Mutations in an antibody Fv directed at ribonuclease VapC

The target was the bacterial ribonuclease VapC: MAVVDSGPLIAALNRADPHHRSCLEILTSLRHDVVVPALCVAEVAYLIGRRLGAEVEASFLAGLQALDVQGPSPEDWPPVAELVRRFADLPLGGTDASVVVLAERLEADHLVTLDRCHFSVVRPRGVEVLFPKRGG

The starting Fv, numbered sequentially along each chain, was: VH: EVQLVESGGGLVQPGGSLRLSCAASGFTFSRQLMNWVRQAPGKGLEWVGFIRSKSRGSTTEYSTSVKGRFTISRDNSKNTLYLQMNSLRAEDTAVYYCARSTFVFALNFWGQGTLVTVSS VL: DIQMTQSPSSLSASVGDRVTITCRASSSINTLHWYQQKPGKAPKLLIYDIDSLQSGVPSRFSGSGSGTDYTLTISSLQPEDFATYYCQQNFSSPPTFGQGTKLEIK

The two are predicted to dock like this:
């Protein structure tokens, strides 16, 4: 089971992105059980709407009905806040912290991200961070 | 390995009822949007309806040709998708497939199909 | 409903030929999928999201298009490519399929 960050979602919607093919395959593969963090949805929708227009944004939002979208449970908010405090100098934002906490709570095998800056440093316990490859 | 196996097809009279099953394995069934698609003999493909994942409330949508007569349900504890067909008509004669959707609504895996024949 | 119209309805071609099948939507769409169906078998996803190959599909298959006009191309036809091909949109509910293109090998 994989938790998928905003970067790969954006790449899967943008045909010109060098990671487009690999990210789209992860989201549509029979071999992947995918969860989308709810806090990432707003960021993806905003950037896709600005970069690719309203029709692509609408297609993304409609596609969420076919994905497992999960937000923080009430019990997740204290660990989210703790991560933000712990990595304040990075900084780690609340959205990225929520991705880490969700991946840990769901016991994900992978966290899929394009953000090497944050996720080379911040690692969910027991979760392998996967950086999709360029091209393909 | 991913498997989808339909069952429950057969001969039924007009106005009758039939329930189809689709047994799923090799993936987390409860997380997936699942479809029914049918194909009348010698004809093309027609979408029948879908049921959303557990986390999306297992809500359903139907084509206008079957709405009100057919009901899609799922039993996530048994990894099984169902199609309850009521008030059957001759035009419902088809092979019925279950299929898994992706977030781009491609049907990336299909069962083998089960034949429903509605005839006097 | 968005109607999908395929051309041609059928064609015959020889092994090694380049084959093109077209699909036209009644209004503009932003994604489209292609399926292959052999006699007596379930459809199989071939290309998704216009131009992405499904795992296990040979590279001789490709897809392209935008707006209302989309194509499936087989660059060098093989004997196992004898099948009926369907396009499918899900840009607008309900999902709809083209009527199919039957490909016969000469």

Every structure and binding outcome described here came from computational prediction, and none was measured experimentally.

1. Heavy F105W + F109L was predicted to bind far worse than the starting design, which remained the baseline. In heavy CDR3, Phe105 had rested against target Ala62, Gly63 and Gln65, and Phe109 against target Leu30. The variant could not be placed reliably. Tryptophan may have been too bulky for that helix face, or leucine too short to reach target Leu30.

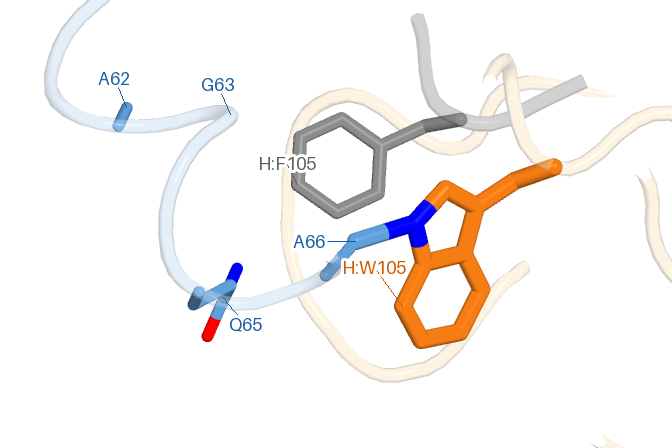
Heavy F105W is shown by target Ala62, Gly63, Gln65 and Ala66, with the old side chain gray, the new one orange and target residues blue. Each close-up shows one of several predicted models, with close polar atoms joined by dashes; some don't hold up in repeat predictions, and the text doesn't count them.

2. Heavy T28F + R31K + F105I was predicted to be severely damaging. Heavy Thr28 had hydrogen-bonded to target Asp33, and heavy Arg31 had formed salt bridges with target Asp33 and Asp68. A phenyl ring cannot supply that hydrogen bond, lysine spans two carboxylates less readily than arginine, and isoleucine lacks the flat face of heavy Phe105. Without a dependable complex, each remained a possible cause.

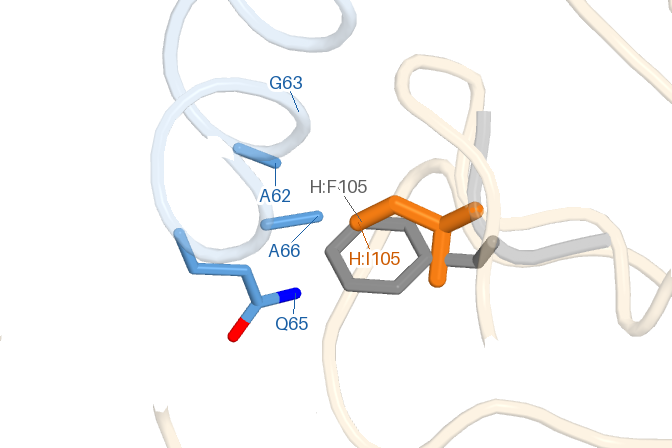
Heavy F105I is shown with target Ala62, Gly63, Gln65 and Ala66.

3. Heavy F50Y with light Y48H + D51E was predicted to bind much worse, and its position on the target was uncertain. Heavy Phe50 had only grazed target Gln65. Light Tyr48, a framework residue, had covered target Leu24 and hydrogen-bonded to target Thr28, while light Asp51 had paired with target Arg15. Histidine is shorter than tyrosine and glutamate longer than aspartate, so both polar contacts may have been misaligned.

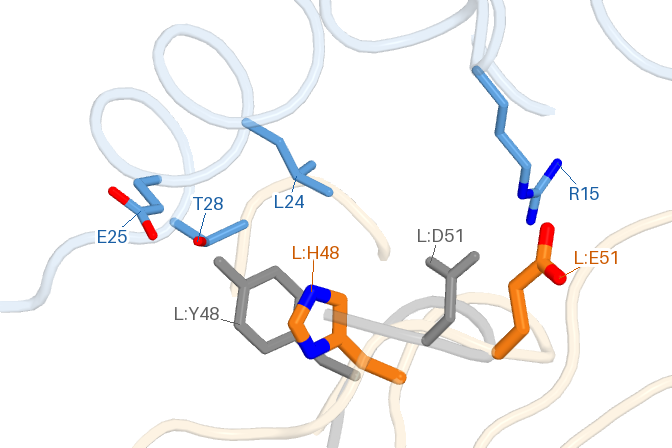
Light Y48H + D51E appears beside target Arg15, Leu24 and Thr28.

4. Heavy R100H + T102P + F105T was predicted to be highly damaging. Heavy Arg100 had bonded to the backbone of target Ser29 and lain against target Leu30, and heavy Thr102 had touched target Thr28. No reliable arrangement emerged. Plausible causes were histidine's shorter reach, proline's constraint on the loop, and the loss of the ring over target Ala62 and Gly63.

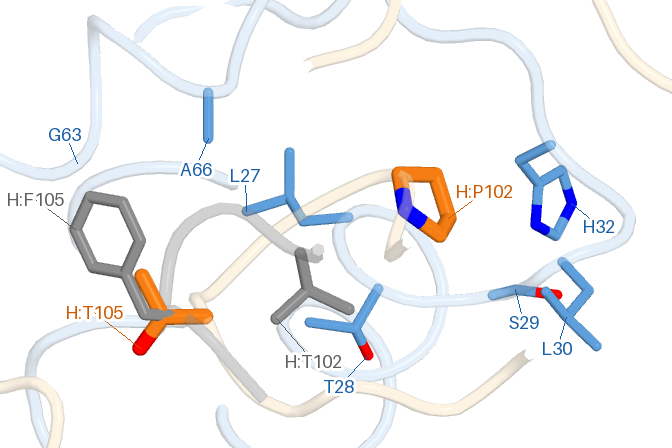
Heavy T102P + F105T is overlaid on the baseline pose near target Thr28, Leu30, Gly63 and Ala66.

5. For heavy R52T + R100S + F103I, predicted binding was far worse, with no well-defined complex. Heavy Phe103 had occupied a largely nonpolar patch formed by target Leu24, Leu27, Thr28, Gly63 and Leu67, which isoleucine would probably fill less well. Threonine and serine also seemed too short to keep the arginines' hydrogen bonds to target Gln65 and Ser29.

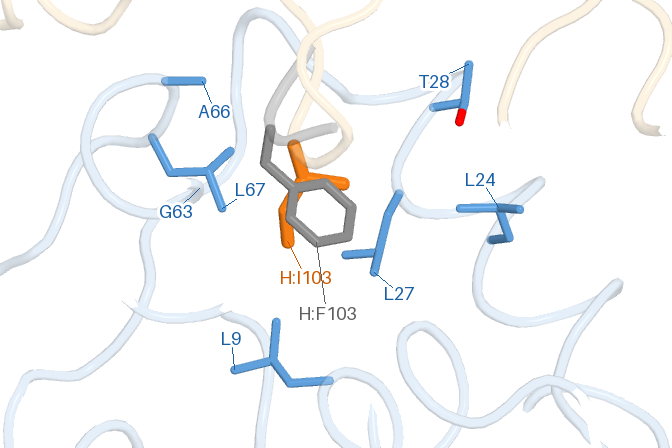
Heavy F103I is shown among target Leu24, Leu27, Gly63 and Leu67.

6. Heavy T28K + L33Y + F105S was predicted to be strongly damaging. It replaced the hydroxyl bonded to target Asp33, enlarged a leucine lying against target Gln65 and Ala66, and removed the ring covering target Ala62 and Gly63. The new contacts could not be assigned, but the same helix may have been crowded at one point and uncovered at another.

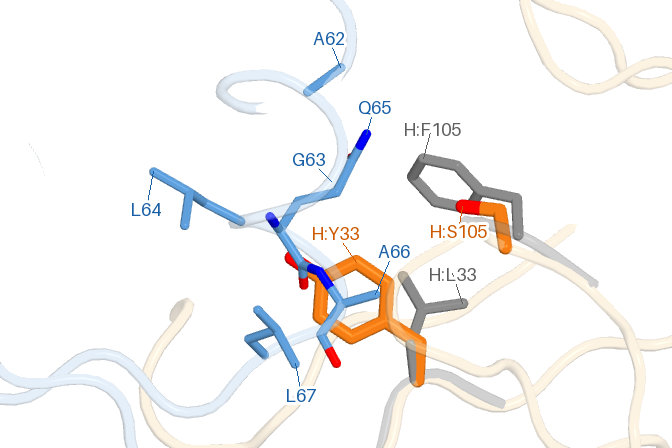
Heavy L33Y + F105S is superimposed on the baseline pose along target Ala62 to Leu67.

7. Heavy T102W with light N30K + D49G was predicted to bind much worse and found no convincing placement. Light Asp49 had formed a salt bridge with target Arg15, and light Asn30 a hydrogen bond with target Ser59. Glycine removed the charge, and lysine changed the reach of the hydrogen-bonding group. Tryptophan may also have been too large where heavy Thr102 had met target Thr28.

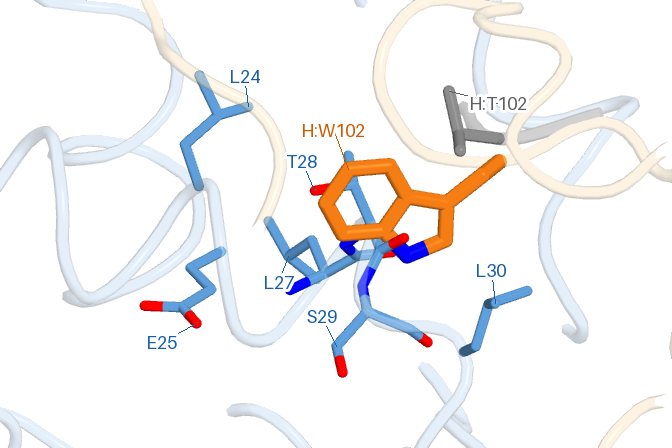
Heavy T102W is laid onto the baseline pose near target Leu27, Thr28 and Leu30.

8. Light S52Y + S93Y was predicted to be strongly advantageous and became the baseline. Light Ser52 had scarcely reached target Leu24, whereas tyrosine lay against target His20, Arg21 and Leu24. Light Tyr93 reached target Gln65, where serine had made no lasting contact. The rings probably helped by covering surface beyond a serine's reach, although their contributions were not separated. The Fv also shifted, bringing heavy Phe50 against target Ala66 and breaking the bond from heavy Thr28 to target Asp33.

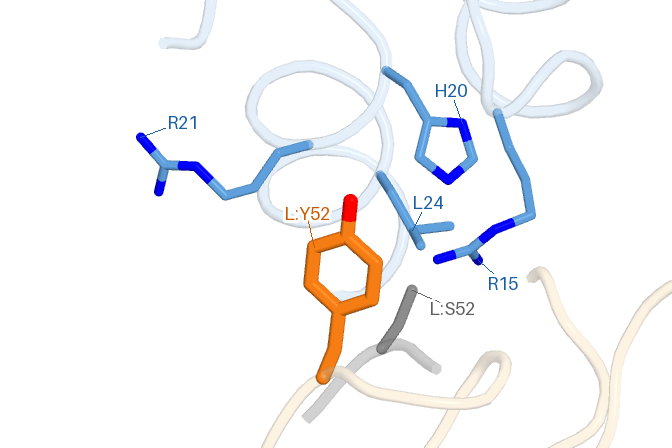
Light S52Y is shown with target Arg15, His20, Arg21 and Leu24.

9. Heavy R56H + T102S + V104F was predicted to bind far worse than this baseline. As the Fv moved, heavy position 56 traded a salt bridge with target Asp68 and a backbone bond to target Val69 for backbone bonds to target Leu64 and Leu67. Heavy Ser102 kept little contact with target Thr28, while heavy Phe104 met target Leu24, which valine had only brushed. These mixed changes did not clearly explain the loss.

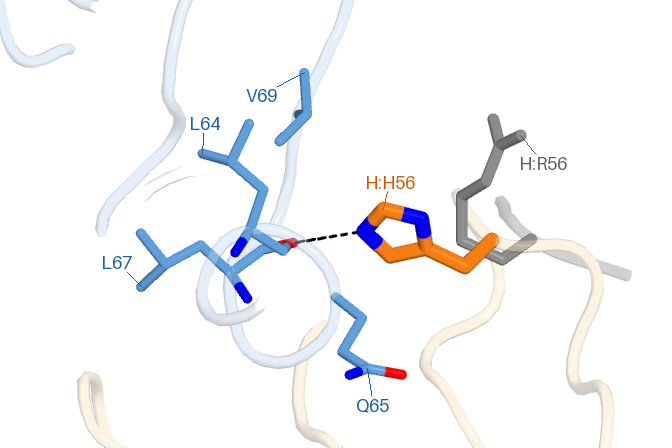
Heavy R56H appears by target Leu64, Gln65, Leu67 and Val69, with the old binder overlaid on the new pose.

10. Heavy V104F with light N90V + F91Y was predicted to be severely damaging, leaving the binding geometry unresolved. Light Phe91 had contacted target Glu55, Val56 and Ser59, whereas light Asn90 and heavy Val104 had hardly touched the target. A second loss involving V104F suggested that a ring fitted poorly there, though the mutation was not tested alone.

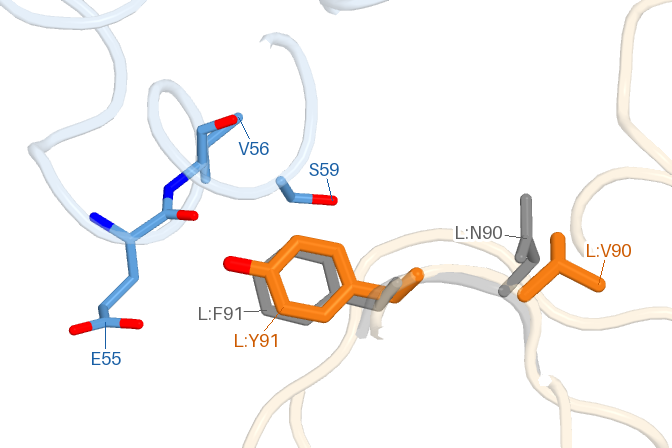
Light N90V + F91Y is overlaid on the baseline pose beside target Glu55, Val56 and Ser59.

11. Heavy L33N + F103V was predicted to bind much worse, with no trustworthy complex. Heavy Leu33 had covered target Ala66, and heavy Phe103 had nestled among target Leu9, Leu27 and Leu67. Making one side chain polar and shrinking the other probably cost hydrophobic contact, consistent with the earlier variant containing F103I.

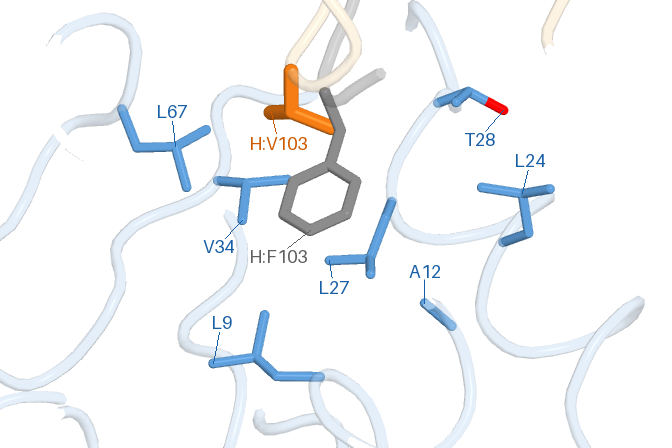
Heavy F103V is shown among target Leu9, Leu27 and Leu67.

12. Heavy L33Y with light Y52W + F91L was predicted to be highly damaging. Larger side chains replaced heavy Leu33, by target Ala66, and light Tyr52, by target His20, Arg21 and Leu24, while the ring facing target Glu55 was lost. A mismatch of shape was plausible, but the modelled complex was too uncertain to locate it.

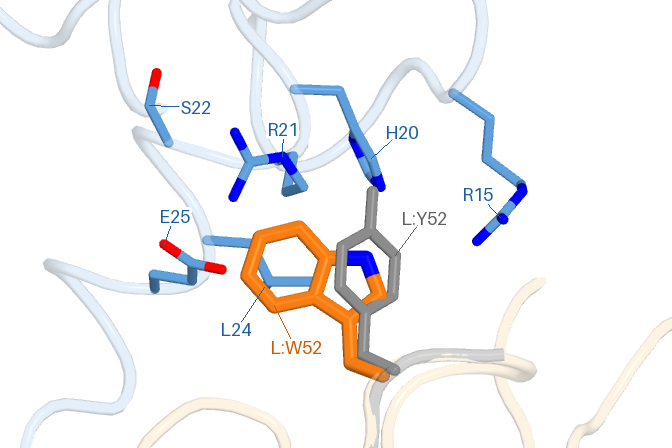
Light Y52W is superimposed on the baseline pose near target His20, Arg21 and Leu24.

13. Heavy S53N + R56H + F105L was predicted to bind better, and all three mutations were carried forward. Heavy Asn53 bonded to the backbone of target Leu67, where serine had lacked a steady partner. In the shifted complex, heavy His56 again gave up the salt bridge to target Asp68, bonding to the backbone of target Leu64 and Leu67 and resting against target Gln65 and Val69. Heavy Leu105 only skimmed the helix on which phenylalanine had sat. The gain may therefore have come from compact polar groups meeting exposed backbone at the helix end.

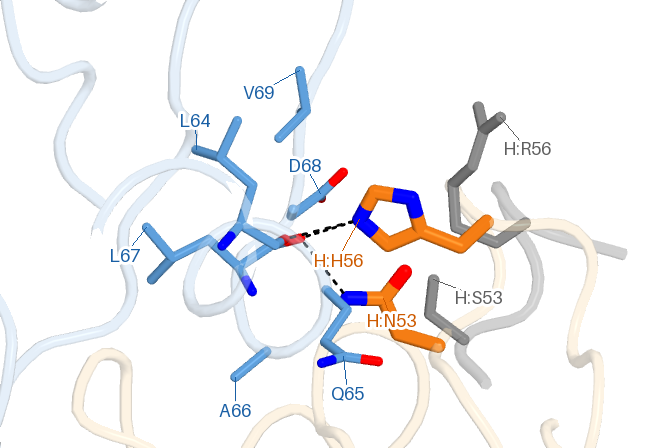
Heavy S53N + R56H appears along target Leu64 to Val69, with the old binder overlaid on the new pose.

14. Heavy T102S + A106S with light L32V was predicted to be advantageous and became the baseline. Heavy Ser102 kept threonine's contact with target Thr28, and the other two positions had no persistent target contact before or after. Heavy Phe27 and Gln32 gained contact with target Leu30 as heavy Asn108 lost it, so the benefit may have been indirect, through loop adjustment. With R56H and T102S both now accepted, V104F became the likeliest liability in variant 9.

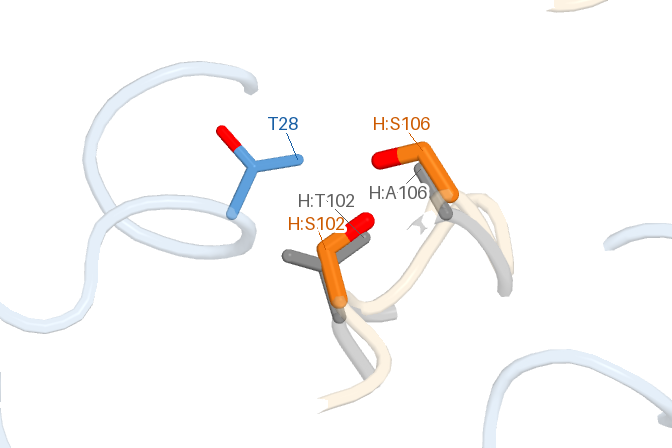
Heavy T102S + A106S is shown with target Thr28.

15. For heavy L33P + F109L, predicted binding was far worse. Proline kept the contact with target Ala66 but lost Gln65. Heavy Leu109 scarcely reached target Leu30, which also slipped away from heavy Phe27 and Gln32. Uncovering this leucine may have been costly, as suggested for variant 1, although proline could also have distorted heavy CDR1.

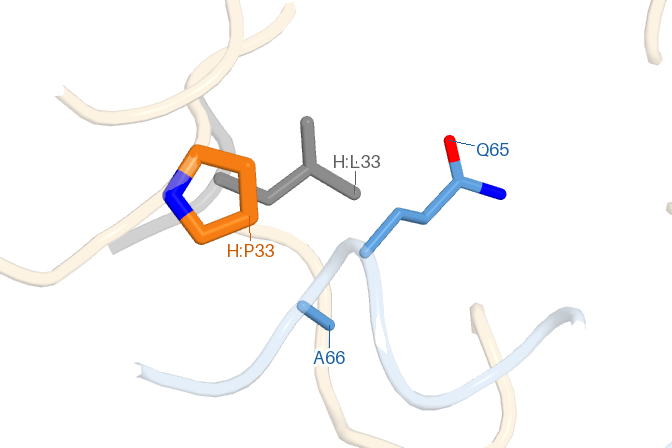
Heavy L33P appears beside target Gln65 and Ala66.

16. Heavy L33F + R100E with light N30A was predicted to be strongly damaging. The Fv shifted, and heavy Phe33 lay over target Ala66 to Asp68, away from Gln65. Heavy Glu100 bonded to target His32, giving up arginine's contacts with the target's Thr28 backbone and Leu30. Light Ala30 lost asparagine's hydrogen bonds to target Glu55 and Ser59. The new contacts apparently did not repay these losses.

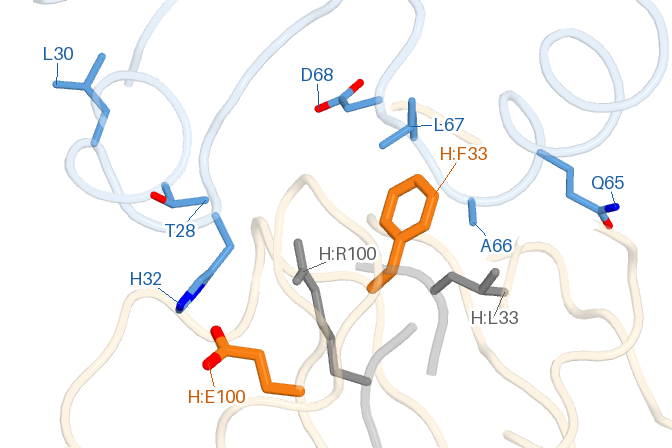
Heavy L33F + R100E is shown with target Thr28, Leu30, His32 and Gln65 to Asp68.

17. Heavy T28S + Q32S with light F91Y was predicted to be tolerated, with little net change, and the baseline was kept. Heavy Ser28 preserved the hydrogen bond to target Asp33, suggesting that a hydroxyl sufficed there. Heavy Ser32 lost contact with target Leu30, while light Tyr91 stayed against target Glu55 and added a hydrogen bond to it. These effects may have been small or may have cancelled.

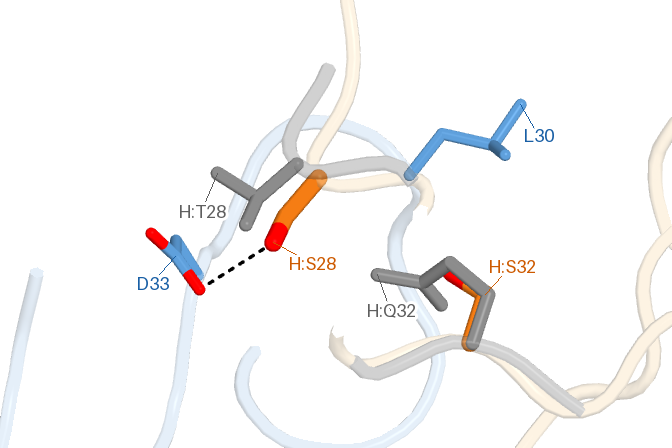
Heavy T28S + Q32S appears beside target Leu30 and Asp33.

The best design was variant 14, which was predicted to bind far better than the start, through a confidently modelled interface. It carried heavy S53N + R56H + T102S + F105L + A106S and light L32V + S52Y + S93Y.

Its sequence was: VH: EVQLVESGGGLVQPGGSLRLSCAASGFTFSRQLMNWVRQAPGKGLEWVGFIRNKSHGSTTEYSTSVKGRFTISRDNSKNTLYLQMNSLRAEDTAVYYCARSSFVLSLNFWGQGTLVTVSS VL: DIQMTQSPSSLSASVGDRVTITCRASSSINTVHWYQQKPGKAPKLLIYDIDYLQSGVPSRFSGSGSGTDYTLTISSLQPEDFATYYCQQNFSYPPTFGQGTKLEIK

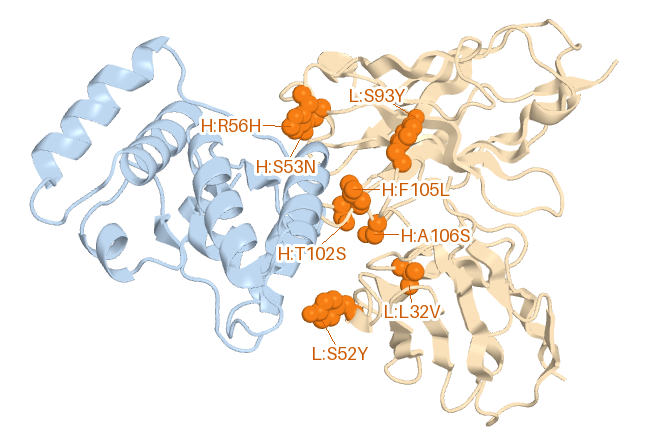
The whole final complex is shown with the target pale blue, the binder pale orange and the side chains that differ from the start as orange spheres.

Because mutations always came in groups, preferences at single positions remained inferences. The predictions favored a hydrophobic center, with heavy Phe103 among target Leu13, Leu27, Phe60, Gly63 and Leu67, leucines at heavy 33 and 105 along the helix bearing target Ala62 and Ala66, and heavy Phe109 over target Leu30. Around it they favored matched polar groups: heavy Arg31 for target Asp33 and Asp68, a small hydroxyl at heavy 28, and heavy Arg52 for target Gln65. Heavy Asn53, His56 and Arg100 supplied hydrogen bonds to the target backbone.

On the light chain, the predictions favored aspartates at 49 and 51 near target Arg15, and Asn30 with either phenylalanine or tyrosine at 91 near target Glu55. The largest predicted gain came with tyrosines at light 52 and 93, although only Tyr52 kept a clear contact in the final complex. The predictions disfavored combinations that shrank heavy Phe103 or Phe109, replaced heavy Leu33 or Arg100, put a ring at heavy 104, or disturbed the light chain's polar contacts with target Arg15 and Ser59.